Client: The target is the ATPase component of an ABC-type phosphate transport system from Actinomycetota: MSEPLFAFEDVTLVRDGRPILDHVTLDIPTGGITAVTGPSGSGKSTLLRCCNLLEVPTSGRILYCGTPLTGFGSLDPLTLRRQVAMVFQRPTVFAGTAFDNLRAADGSLDEDAATALLSEVGLEASYLDREADTLSGGESQRLCLARALATQPDVLLADEVTSALDEDATGVLEELAHRLVAPEAQGGRDLSVLWVSHDPAQVQRIADRSILIDAGTVTA

The starting binder is a nanobody, numbered sequentially rather than by an antibody scheme: DVQLVESGGGLVQPGGSLRLSCVASGFTLSDYDMGWVRQAPGKGLEWVSDILPGDITIYADSVKGRFAISRDNAKNTLYLQMNRLKPEDTAVYYCARHSDPYLPGTPLGIDIAGQGTQVTVSS

The two are predicted to dock like this:
């Protein structure tokens, strides 16, 4: 039995006296795209954000490749966040150029490496010198994805990253996700992707497996 | 009227200690990833430490074991306890609020910083 990518062990997260996650026990396998689905307000984004400690469980624990995220023997949080990168629903680009944004993730990037990152997310080299605040929503999301990839993560957490995008931009990101989970021999990165979506048609198109969360509890 | 105000800097001998304070107004400090960055004379910004949700702390390798970040939510105040100070710790120290989303371990992604407080470590 291979070790799960993430193991949730009786995880509860209470916010403002209300359980957002309620005794979640769940294994998430390595590889491919695992969709996290459920109604609005069900705890999808919270579950995702617990995977790299953007949110911290009230009780229970989470293991990443067998290593606890918190407590004794836990992985260094900086290392965790670089290995388990996240892309958000509303892309937040930093002041400066696209190159400045990529260097925020890795200050040692040269132009060739930065151009390669842009190409990987479908942006041309000419974008490197573009002011980030001039980009369209779809372009901004791809820049944020490239920035997340600059840390050479093993896991990508995608939190409704296409929900504000038109159909063409959505398709580009869905195809990028498929490429990223593909083996390196095929030009991919061997990533594991957790993808939060409320769109059943999108889940049908992209997910290798899915997890349903409803009112803070999971069924897989 | 969002503001961060640092204090507690000064002149200290090598091996000494200082405690920096940062009072936040106009927002709730615990809602954000908060941290300290520093700028030595003639250099760019260097990340020092962040405090994340659940009071999880991370440190630059150069200060790990010597510095401790903490916060007091009742006072809306962030702290940096600096022990065993070295001449290379000489810098202006800035309290910083990171934009959401952000990448920890970098001085980039800051949406608000204070005016800074000078720390000088000299014999």
């Amino acid at each position: 039995m291979s070790e799960p990518l993430f193991a949730f062990e009786d995880v509860t997260l209470v916010r403002d006296g209300r359980p957002i996650l309620d005794h979640v026990t769940l294994d998430i396998p390595t590889g491919g795209i695992t969709a996290v689905t459920g109604p609005s307000g069900s705890g999808k984004s919270t579950l995702l954000r617990c995977c790299n400690l953007l949110e911290v469980p009230t009780s229970g624990r989470i293991l990443y490749c067998g290593t606890p995220l918190t407590g004794f023997g836990s992985l260094d949080p900086l290392t965790l966040r670089r290995q388990v990168a996240m892309v958000f629903q509303r892309p937040t680009v930093f002041a400066g150029t696209a190159f400045d944004n990529l260097r925020a993730a890795d200050g040692s990037l040269d132009e060739d490496a930065a151009t390669a990152l842009l190409s990987e997310v479908g942006l041309e080299a000419s974008y490197l010198d573009r002011e980030a605040d001039t980009l369209s929503g779809g372009e901004s999301q791809r820049l944020c994805l490239a920035r997340a990839l600059a840390t050479q993560p093993d896991v990508l957490l995608a939190d409704e990253v296409t929900s504000a995008l038109d159909e063409d931009a959505t398709g580009v990101l869905e195809e990028l996700a498929h490429r990223l989970v593909a083996p390196e021999a095929q030009g991919g990165r061997d990533l594991s992707v957790l993808w939060v979506s409320h769109d059943p048609a999108q889940v049908q198109r992209i997910a290798d497996r899915s997890i349903l969360i409803d009112a803070g509890t999971v069924t897989a | 009227d969002v503001q961060l105000v640092e204090s507690g800097g000064g002149l200290v001998q090598p091996g000494g200690s200082l405690r920096l304070s940062c009072v936040a107004s106009g927002f709730t400090l615990s809602d954000y990833d908060m941290g300290w960055v520093r700028q030595a004379p003639g250099k760019g910004l260097e990340w020092v430490s962040d405090i994340l949700p659940g009071d999880i702390t991370i440190y630059a390798d150069s200060v790990k074991g010597r510095f401790a970040i903490s916060r007091d939510n009742a006072k809306n105040t962030l702290y940096l306890q600096m022990n065993r100070l070295k001449p290379e710790d000489t810098a202006v120290y800035y309290c910083a609020r990171h934009s959401d989303p952000y990448l920890p371990g970098t001085p980039l992604g800051i949406d608000i910083a204070g005016q800074g407080t000078q720390v000088t470590v000299s014999s």

What is the site like?

Consultant: It spans target helices and loops, mixing nonpolar residues such as Pro77, Leu78, Phe88 and Phe94 with charged ones such as Arg49, Glu55, Arg81 and Arg147. All structures and outcomes here are computed, not measured. The starting binder has no reliable pose, so its contacts are unknown. Each mutant is compared with the best design so far, the template.

Client: Suppose L52F is present. Does the nanobody become a poorer binder?

Consultant: No, it is predicted to be about as good as before. The pose remains uncertain, and the template keeps Leu52.

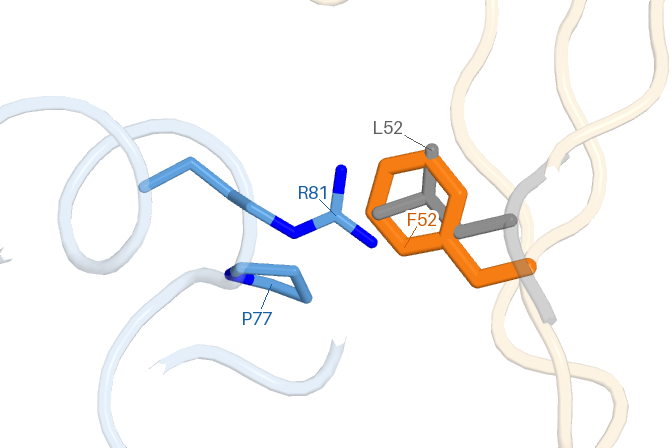
L52F is shown with target Pro77 and Arg81, with the old side chain gray, the new one orange and target residues blue. Throughout, dashed lines are the polar contacts of just the one model drawn; a bond that most other predictions lack is treated as absent in the text.

Client: Is G109I predicted to improve on the template?

Consultant: No, it is a step backward. Without a dependable pose, contacts cannot explain why.

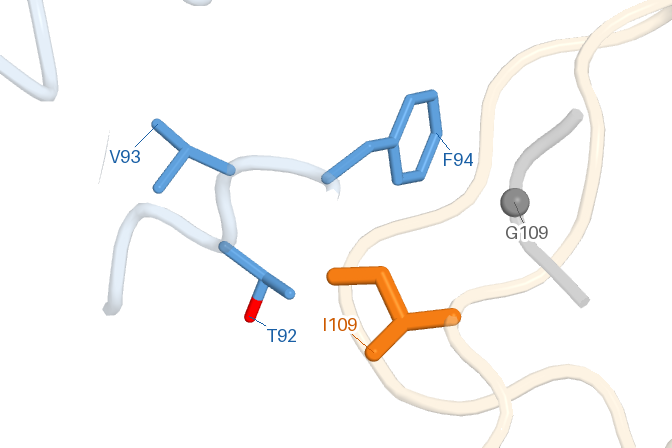
G109I is shown with target Thr92, Val93 and Phe94.

Client: Would you expect P104D to destabilise the complex?

Consultant: Yes, the complex is predicted to be less stable. The added charge may be unwelcome, but the binder's placement is unresolved.

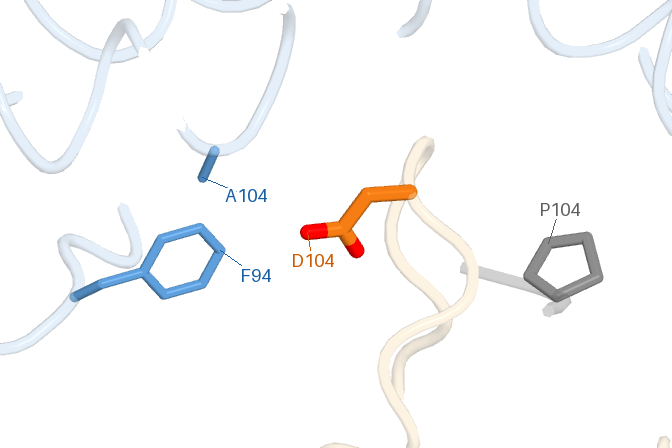
P104D is shown with target Phe94 and Ala104, the old binder overlaid on the new pose.

Client: How is binding affected by S99N?

Consultant: Hardly at all, in the prediction. Exchanging these small polar residues leaves the pose unsettled, and Ser99 stays in the template.

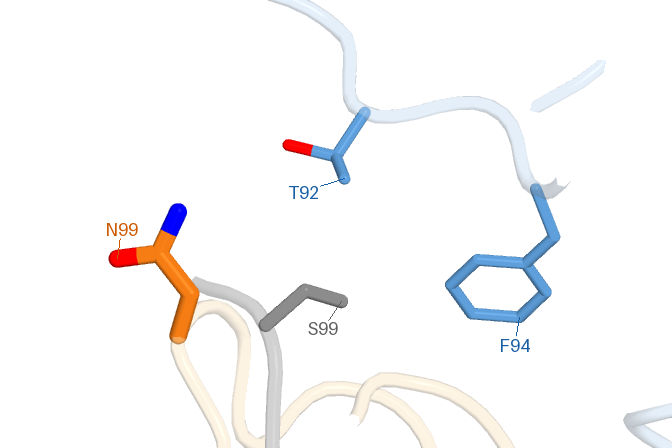
S99N is shown with target Thr92 and Phe94.

Client: Is G109Y an upgrade or a downgrade?

Consultant: A predicted downgrade, again without a trustworthy pose. Since isoleucine also loses, this position may need glycine's smallness or flexibility.

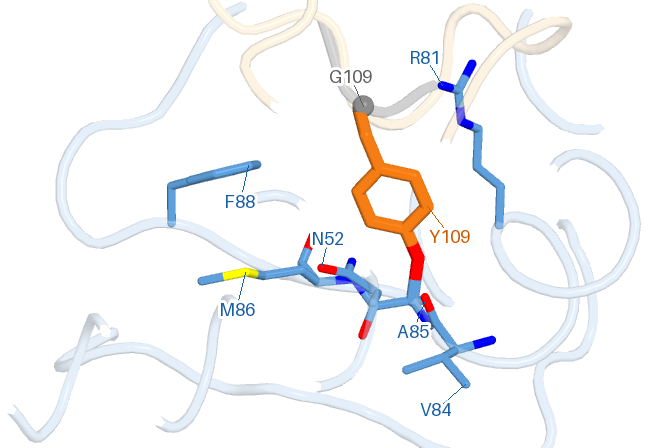
G109Y is shown with target Arg81, Met86 and Phe88, the old binder overlaid on the new pose.

Client: Would you expect P101E+L103I to loosen the binder's hold?

Consultant: No, the predicted hold tightens greatly, and this becomes the template. A defined pose appears. Binder Glu101 forms a salt bridge with target Arg147, hydrogen-bonds to the backbone of target Thr92, and rests against that residue, Phe88, Phe94 and Cys144. Binder Ile103 meets target Ala105. The glutamate plausibly anchors the loop, but this pair cannot show how the credit divides.

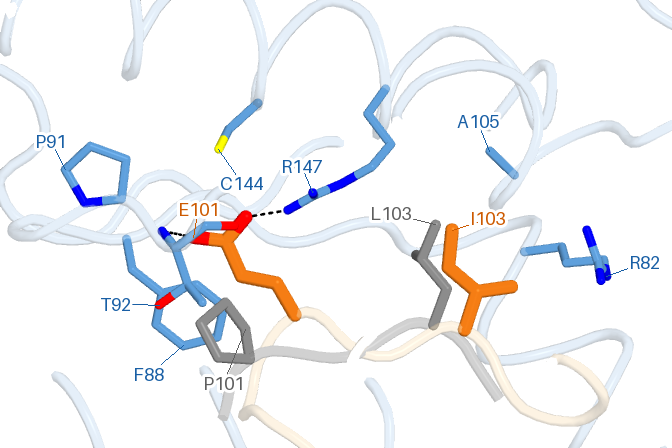
P101E+L103I is shown with target Phe88, Thr92, Ala105 and Arg147.

Client: Next to that glutamate, binder Asp100 makes a salt bridge with target Arg49 and touches Phe88. Would D100Q+E101Y make a poorer binder?

Consultant: Yes, a poorer one is predicted. Binder Gln100 hydrogen-bonds to target Arg49, and binder Tyr101 lies against target Phe88 and Thr92, but both salt bridges and the backbone hydrogen bond disappear. Removing two acids beside arginines probably outweighs the contacts gained elsewhere, with target Leu78, Arg81 and Phe94.

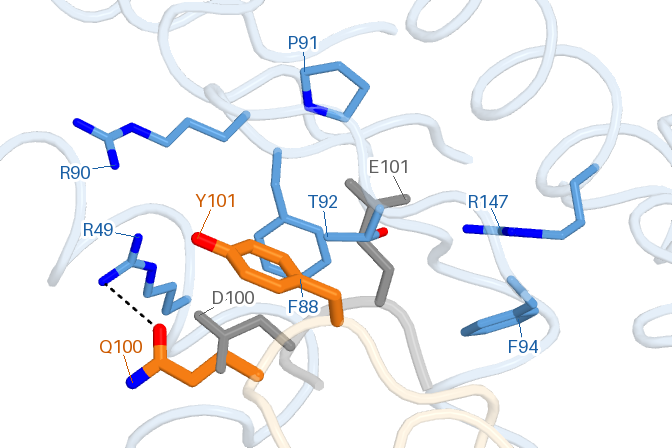
D100Q+E101Y is shown with target Arg49, Phe88, Thr92 and Arg147.

Client: So the template keeps Asp100, paired with target Arg49. Is D100E predicted to be an improvement?

Consultant: Yes, and it is carried forward. Binder Glu100 has the same salt bridge and still touches target Phe88, so the contacts alone do not explain the gain. Its extra methylene may let the charges meet more comfortably.

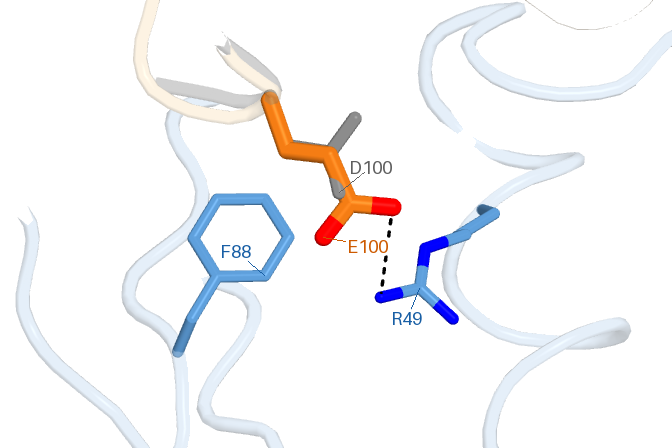
D100E is shown with target Arg49 and Phe88.

Client: Binder Ile58 touches target Pro77, and binder Pro104 touches target Arg81. Would you expect I58V+P104L to destabilise the complex?

Consultant: No, it is predicted to be stabilised, and both replacements enter the template. Binder Val58 and Leu104 each contact target Pro77 and Leu78, with the leucine also against Arg81. Binder Trp47 and Pro53 gain contacts with target Leu78 and Val56 respectively, and binder Tyr102 hydrogen-bonds to target Arg81, while contacts with target Cys144 and Arg82 go. Fuller coverage of a nonpolar patch is the likely reason, though neither replacement is isolated.

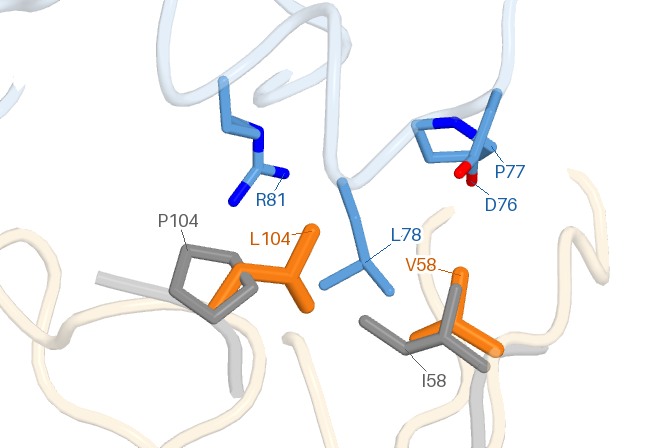
I58V+P104L is shown with target Pro77, Leu78 and Arg81.

Client: Binder Asp33 has a salt bridge with target Arg81. How is binding affected by D33E?

Consultant: Positively, by prediction, so Glu33 joins the template. The bridge persists, although binder Tyr102 loses its hydrogen bond to that arginine. No new contact accounts for the gain; the longer acid may simply reach better.

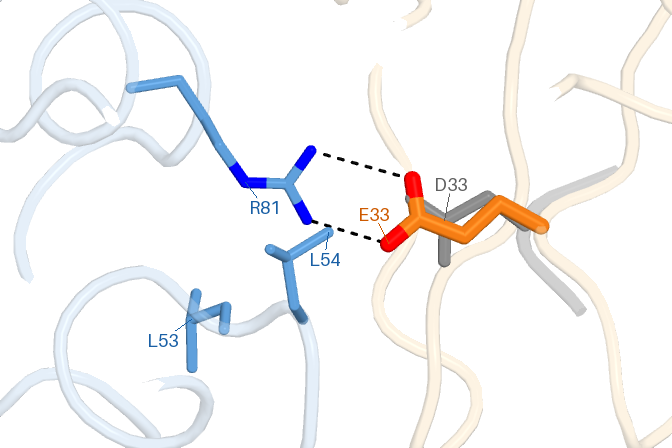
D33E is shown with target Leu53, Leu54 and Arg81.

Client: Binder Glu101 now touches target Phe88, Pro91 and Thr92, keeping its salt bridge and backbone hydrogen bond. Is E101P an upgrade or a downgrade?

Consultant: A predicted downgrade. Proline still touches target Phe88 and Thr92 but makes neither polar interaction. This reversal isolates the glutamate's value and suggests that its carboxylate matters.

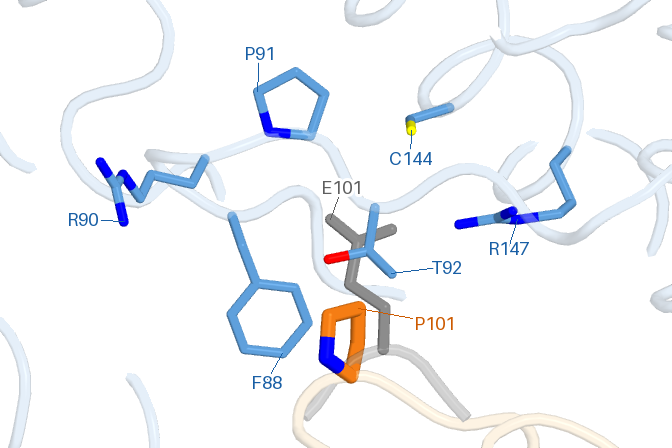
E101P is shown with target Phe88, Thr92 and Arg147.

Client: Binder Leu104 sits against target Pro77, Leu78 and Arg81. Would L104E loosen the hold?

Consultant: Yes, the modelled hold loosens sharply. Binder Glu104 lies instead by target Ala105 and hydrogen-bonds to the backbone of target Asp106. Binder Glu101 loses its backbone hydrogen bond, contacts with target Leu53 and Ala104 are lost, and binder Asp31 approaches the like charge of target Asp16. A carboxylate probably suits the leucine's nonpolar patch poorly.

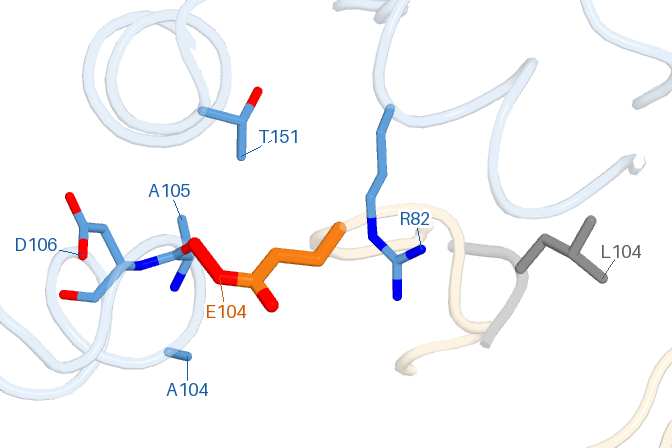
L104E is shown with target Ala105 and Asp106, the old binder overlaid on the new pose.

Client: Binder Leu52 only grazes target Pro77 and Arg81. Suppose L52Y is present. Is the binder poorer?

Consultant: Yes, far poorer in the prediction, and no reliable pose remains. Tyrosine may crowd the interface, though no contacts confirm it. The similarly bulky phenylalanine is neutral in the starting binder, but that has no settled pose to disrupt.

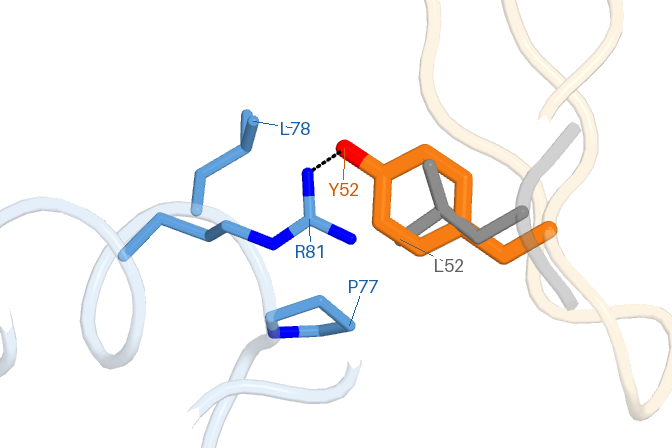
L52Y is shown with target Pro77, Leu78 and Arg81.

Client: The template retains Leu104 on its patch, while its Leu108 touches target Phe94 and Ala104. Is L104N+L108F predicted to be an improvement?

Consultant: No, a step backward. The pose shifts, with binder Asn104 against target Arg82, Ala105 and Thr151, and binder Phe108 touching only target Phe94. Binder Glu101 loses target Phe88 and its hydrogen bond to Thr92. A polar residue leaving the patch echoes L104E, but either replacement could be responsible.

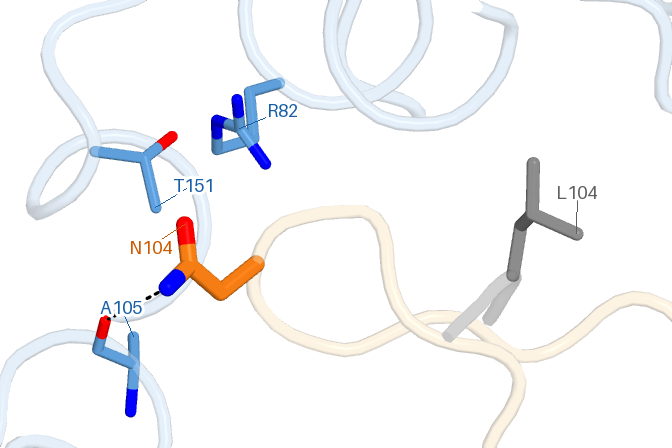
L104N is shown with target Arg82, Ala105 and Thr151, the old binder overlaid on the new pose.

Client: Which design ranks highest overall?

Consultant: The one carrying D33E+I58V+D100E+P101E+L103I+P104L, predicted to bind far better than the start, with a confidently modelled interface: DVQLVESGGGLVQPGGSLRLSCVASGFTLSDYEMGWVRQAPGKGLEWVSDILPGDITVYADSVKGRFAISRDNAKNTLYLQMNRLKPEDTAVYYCARHSEEYILGTPLGIDIAGQGTQVTVSS

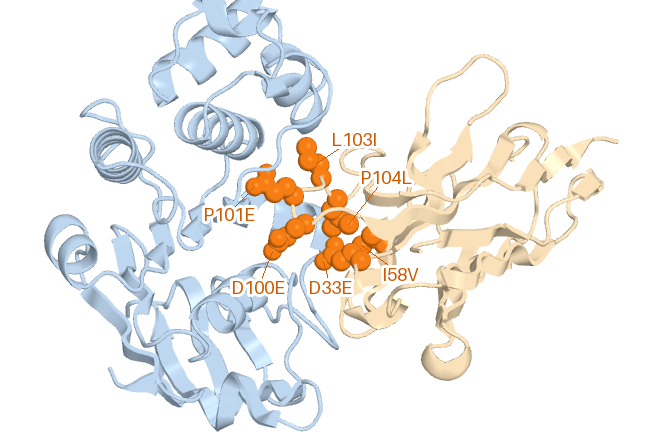
The final complex is shown with the target pale blue, the binder pale orange and side chains differing from the start as orange spheres.

Client: What does this target want from a binder?

Consultant: The predictions favor glutamates at binder positions 33, 100 and 101, facing target Arg81, Arg49 and Arg147 respectively. Glutamate outranks aspartate at the first two, and the third also reaches the backbone of target Thr92.

Around these, they favor nonpolar side chains. Binder Trp47, Val58 and Leu104 cover the target's Pro77 and Leu78 patch, while binder Ile103 and Leu108 cover its Phe94 and Ala104. Binder Pro53 and Ile56 meet the target loop from Leu53 to Val56. Several of these rest on modelled contacts rather than individual replacements.

The predictions argue against giving up the binder's acid at 101, putting charged or polar residues at 104, or placing tyrosine at 52. In the starting binder at least, they also disfavor bulky replacements for Gly109.